The starting design is a nanobody (VHH) modelled against a bacterial RidA family protein. It lays its long CDR3 across several target loops, while CDR2 and the neighbouring framework rest against a loop and the helix that follows it.

Target sequence: MTERINISSGSPYEATVGYSRAVKVGSQVFVAGTTAPGVDAEEQAREIFERIGAGLEQAGASLSDVVRTRVFLVDIERDFDAVGAVHGEVFGEIRPACAFIGTAGLVAKDLLLEVEVDAIISE

Starting nanobody: QVQLVESGGGLVQAGGSLRLSCAVSGRTDDDDNYGWFRQAPGKEREFVATILHVGDFPLYADSVKGRFTISRDTAKNMVFLQMNSLKIEDTALYYCAVIRLVILGDPNPAKYVDYWGQGTQVTVSS

All structures and outcomes described here come from computation, and none has been measured in the laboratory. Residues are numbered sequentially along each chain, not by an antibody scheme.

The target's Tyr13 is surrounded by the binder's Phe47, Leu59, Val102, Leu104 and Pro109, and the target's Pro37 meets Leu101 and Tyr112. Salt bridges link the binder's Asp29 and Asp31 to target Lys109, and its Asp106 to target Arg51. Every edit below is made in the binder.

The first candidate combines L59F and L101Y. Leu59, in CDR2, rests on the target's Tyr13 and Thr16, and Leu101, in CDR3, on its Pro37 and Leu111. Predicted binding is stronger, and both edits are carried forward. The new rings keep those contacts and extend them: Phe59 reaches target Val17, while Tyr101 touches target Asp110 and hydrogen-bonds to the backbone of Gly38. Elsewhere, the binder's Asp32 and Arg100 gain salt bridges to target Lys109 and Asp110, respectively, and its Thr50 hydrogen-bonds to Tyr13. The rings probably fill space that leucine leaves open, though neither can be credited alone.

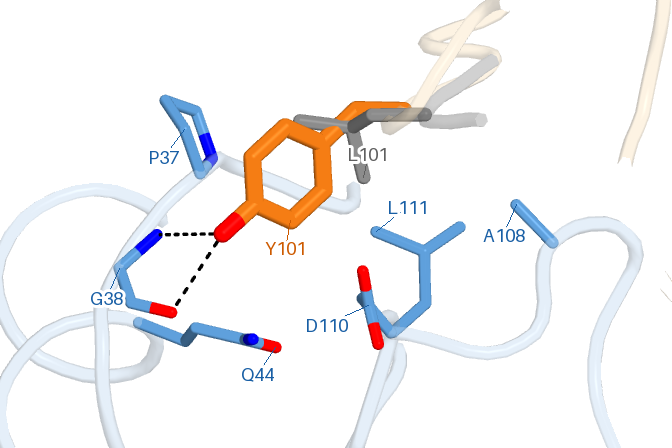
L101Y beside target Pro37, Gly38, Asp110 and Leu111, with the old side chain in gray, the new one in orange and target residues in blue. Dashes in these pictures mark polar contacts in a single prediction; some don't hold up in repeat predictions, and the text doesn't count them.

The next candidate pairs F59L with V102S. Phe59 covers the target's Tyr13, Thr16 and Val17, and Val102, in CDR3, touches its Tyr13 and Ala108. The modelled interaction gets far weaker than that of the best design so far, and the edits are dropped. No reliable pose emerges. Since the starting design accommodates Leu59, suspicion falls on placing a polar serine at a hydrophobic contact, but the pair does not isolate it.

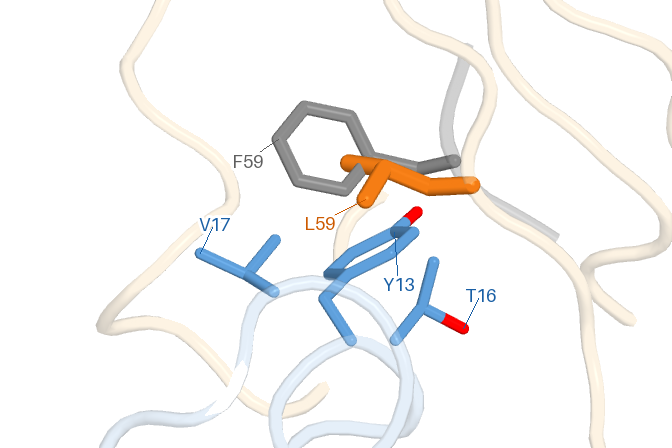
F59L with target Tyr13, Thr16 and Val17.

D106Y and P107N change adjacent CDR3 residues: Asp106 pairs with target Arg51, and Pro107 lies against target Gly10. Together they are predicted to be very harmful, and neither is kept. The binder can no longer be placed with confidence. Losing the negative charge, losing proline's restraint on the loop, or both could be responsible.

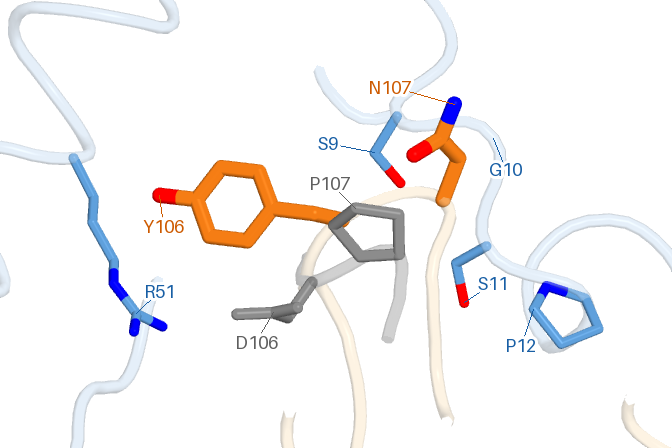
D106Y and P107N with target Arg51 and the stretch from Ser9 to Pro12.

Another CDR3 pair, R100Y and P107Y, replaces the arginine that bridges to target Asp110 and the proline on target Gly10. This candidate underperforms badly in silico and is set aside. There is no dependable pose to inspect, but two bulky rings in place of a charge and a rigid residue may disturb both the pairing and the loop's shape.

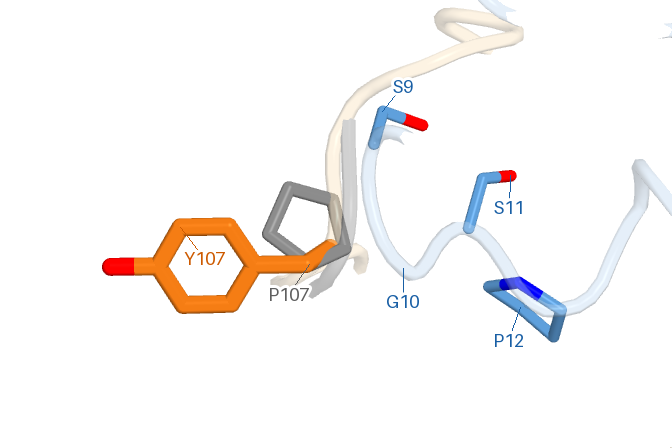
P107Y beside target Ser9, Gly10, Ser11 and Pro12.

D106Q changes only the aspartate that forms the salt bridge with target Arg51. Predicted binding is far weaker, so Asp106 stays. The complex has no convincing arrangement. Glutamine can still make hydrogen bonds, but it is longer and neutral, which suggests that this site needs the charge or compact shape of aspartate. The earlier tyrosine offers neither.

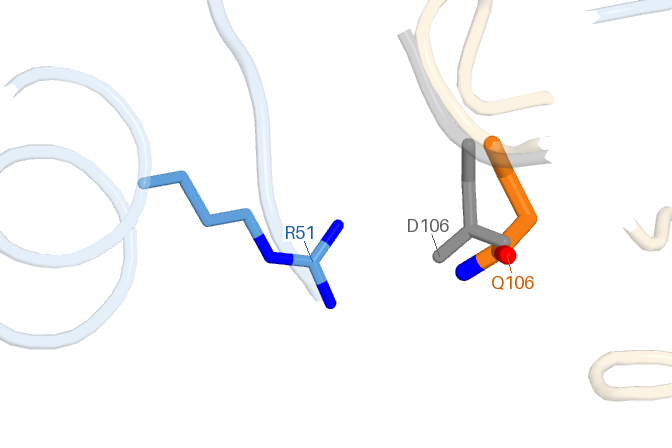
D106Q and target Arg51.

I103D puts an acid where the CDR3 isoleucine leans on the target's Ala36 and Pro37. The predicted effect is strongly negative, and the edit is discarded. No trustworthy pose is found. A likely reason is that a carboxylate must shed water to sit on this nonpolar surface and gets little in return.

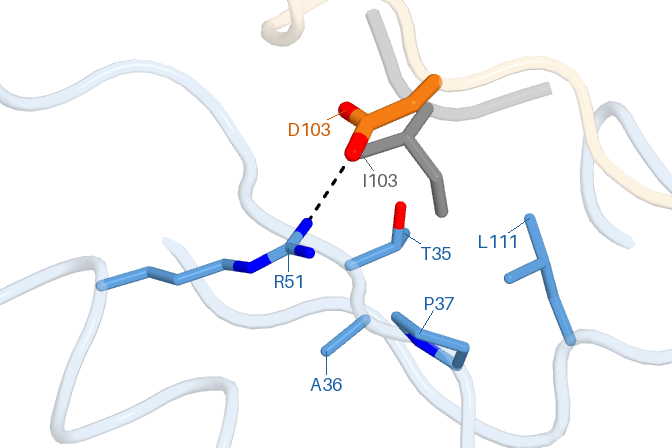
I103D among target Thr35, Ala36, Pro37, Arg51 and Leu111.

F59W enlarges the ring that covers target Tyr13, Thr16 and Val17. The edit is predicted to be harmless but brings no clear gain, and Phe59 remains. Tryptophan touches the same residues. Elsewhere, the binder's Asn33, His53 and Asp62 pick up contacts, while its Thr50 and Leu104 lose hydrogen bonds to target Tyr13 and Ser11, and its Phe57 leaves Thr16. These gains and losses may roughly cancel.

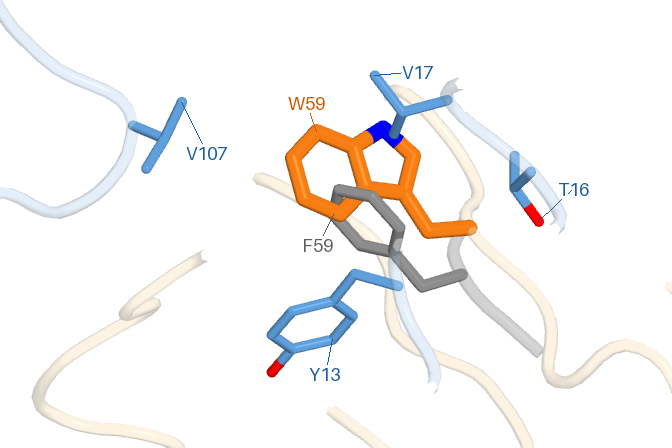
F59W with target Tyr13, Thr16, Val17 and Val107.

L104P alters a CDR3 residue with two roles: its side chain nestles against target Tyr13 and Tyr19, and its backbone hydrogen-bonds to Ser11 and Tyr19. The modelled interaction gets weaker, and proline is not adopted. The backbone bonds and the packing against Tyr19 survive, but the Tyr13 contact goes. The binder also loses Thr50's bond to Tyr13 and Val102's contact with Ala108, although its Asn33 gains a bond to the backbone of target Val107. Proline seems too short to span both tyrosines.

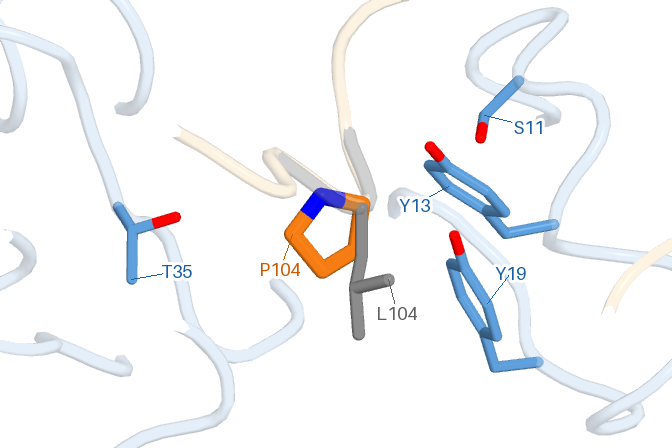
L104P near target Ser11, Tyr13, Tyr19 and Thr35.

L104F exchanges the same leucine, lying against the two target tyrosines, for an aromatic residue. This candidate outperforms the best design so far in silico and takes its place. Phe104 touches both Tyr13 and Tyr19, and its backbone keeps the bond to Tyr19 while trading target Ser11 for Ser9. The packing partners are unchanged, so the contacts alone do not explain the gain. A broad, flat ring may simply fit them more closely.

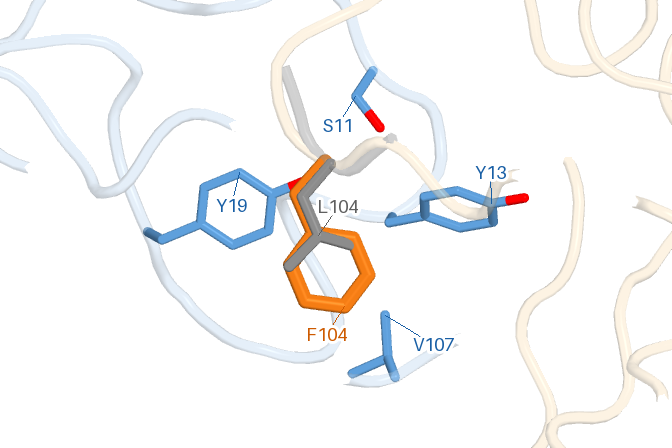
L104F with target Ser11, Tyr13, Tyr19 and Val107.

With Phe104 in place, F59K is tried together with Y112F. Phe59 sits on the target's Tyr13, Thr16 and Val17, while Tyr112, in CDR3, touches its Pro37 and hydrogen-bonds to its Arg51. Predicted binding is much weaker, and both edits are dropped. The pose becomes uncertain. Lysine brings a charge to a largely nonpolar patch, and phenylalanine lacks the hydroxyl for bonding to Arg51, so either could contribute.

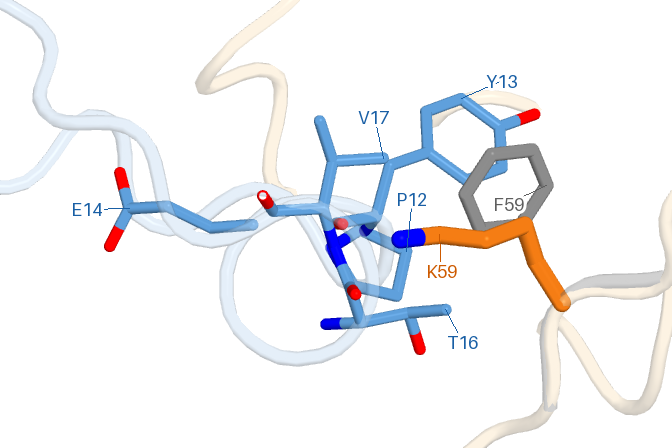
F59K, with the variant laid onto the earlier design's pose, near target Tyr13, Thr16 and Val17.

R100L replaces the arginine that both lies against target Asp110 and forms a salt bridge with it. The predicted effect is negative, so Arg100 is retained. Leucine still touches Asp110, and the binder's Phe104 gains a backbone bond to target Ser11, but the salt bridge is gone. Charge pairing therefore appears to matter beyond simple contact.

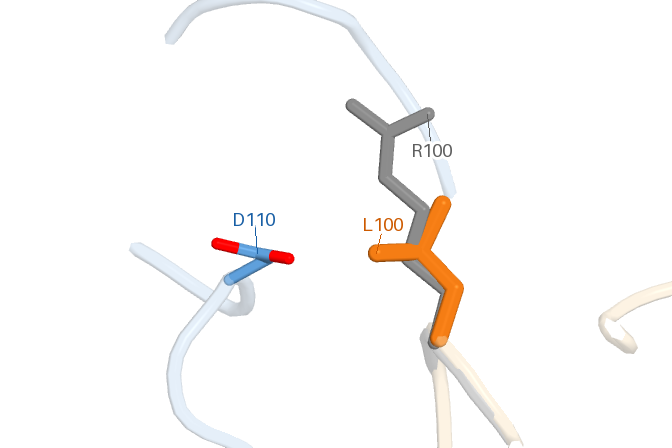
R100L and target Asp110.

I99T changes a CDR3 isoleucine that only grazes target Tyr13. The candidate underperforms in silico and is not kept. Thr99 makes no consistent contact with the target. So small a change in contacts hardly explains the result, and isoleucine may instead help support the loop from within.

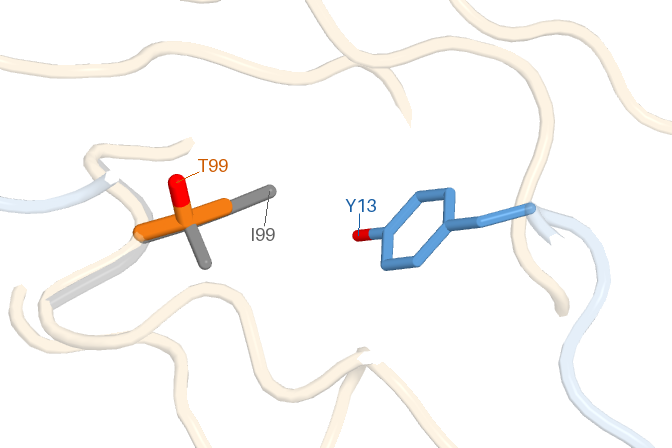
I99T and target Tyr13.

V102H swaps out the valine that now fits against the target's Tyr13, Val107 and Ala108. The modelled interaction gets far weaker, and Val102 stays. The binder finds no well-defined placement. Histidine is larger than valine and the earlier serine is smaller, but both are more polar, which is consistent with a site that prefers a compact hydrophobic group.

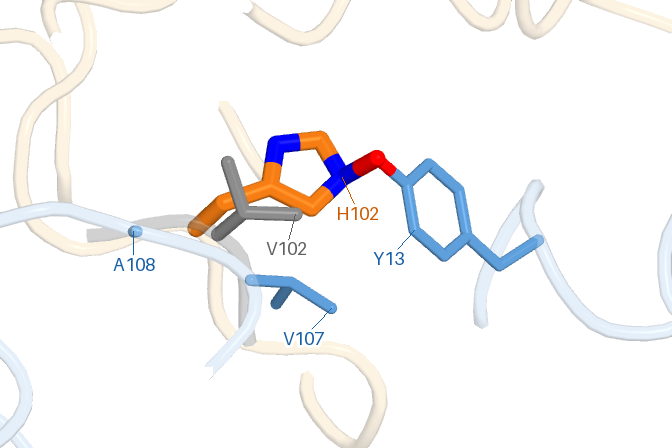
V102H among target Tyr13, Val107 and Ala108.

G105H adds a side chain to a CDR3 glycine that just brushes target Ser9 and Arg21. The edit is predicted to be helpful and joins the best design so far. His105 settles against the target's Tyr19, Arg21 and Ala32 and hydrogen-bonds to the backbone of Gly33. The binder's Phe104 gains a backbone bond to target Ser11 and a contact with Val107, and its Lys111 no longer sits close to the like charge of target Arg51. Histidine probably fills a vacant, partly polar recess.

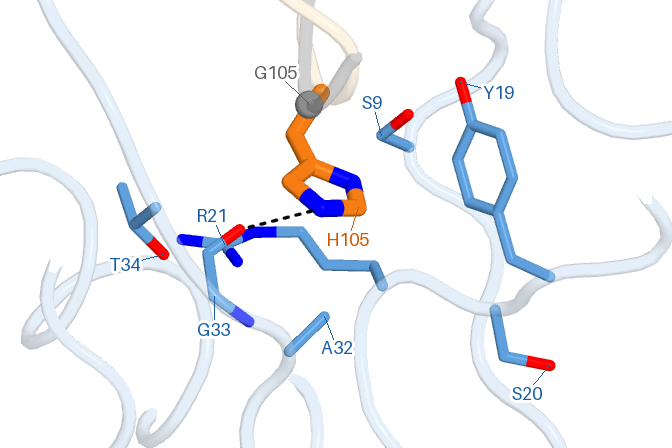
G105H with target Tyr19, Arg21, Ala32 and Gly33.

F57H changes a CDR2 phenylalanine resting on Thr16 and Val17 of the target helix. Predicted binding is weaker, and Phe57 is kept. His57 holds no stable contact with the target, plausibly because its smaller, more polar ring is a poorer match for the methyl groups there.

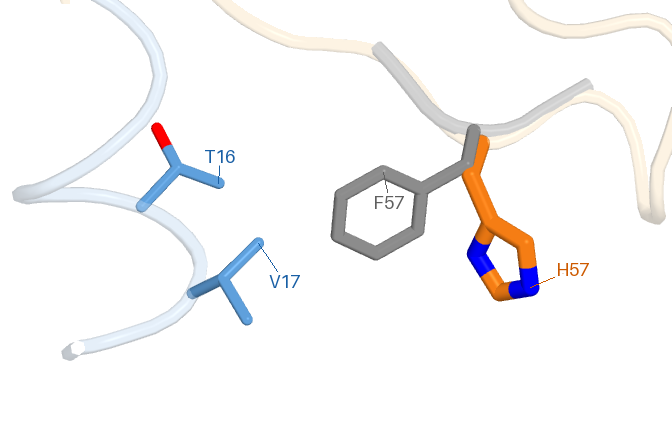
F57H beside target Thr16 and Val17.

The best design overall carries L59F, L101Y, L104F and G105H. Its predicted binding is far stronger than that of the starting design, and its interface is modelled with confidence.

Final nanobody: QVQLVESGGGLVQAGGSLRLSCAVSGRTDDDDNYGWFRQAPGKEREFVATILHVGDFPFYADSVKGRFTISRDTAKNMVFLQMNSLKIEDTALYYCAVIRYVIFHDPNPAKYVDYWGQGTQVTVSS

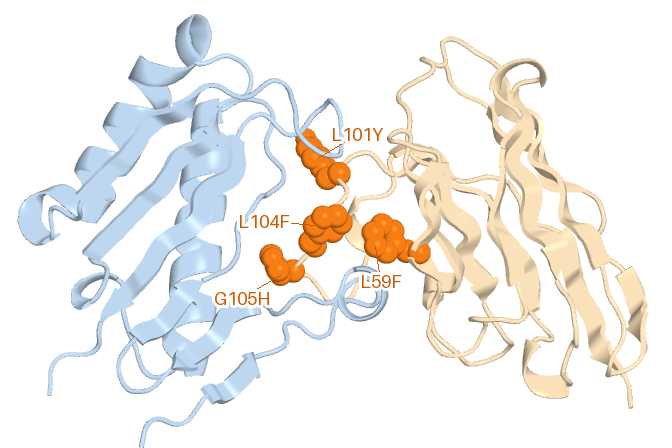
The whole final complex, with the target in pale blue, the binder in pale orange and the side chains that differ from the start as orange spheres.

Against this target, the predictions favor a binder that covers Tyr13, Thr16, Val17 and Tyr19 with hydrophobic side chains: phenylalanine at binder positions 57, 59 and 104, and a compact valine at 102. Tryptophan at 59 adds no clear benefit. Isoleucine is preferred at 99 and 103, and histidine at 105 supplies both packing and a hydrogen bond. Tyrosines at 101 and 112 do likewise around target Pro37, though neither is tested alone.

The predictions also favor keeping opposite charges paired, with binder Asp106 facing target Arg51 and binder Arg100 facing target Asp110. The CDR1 aspartates pair with target Lys109 in the model but remain untested. The changes to avoid are neutralizing Asp106 or Arg100, placing polar or charged groups at the hydrophobic positions, and shortening the side chain at 104 so that it no longer reaches both target tyrosines.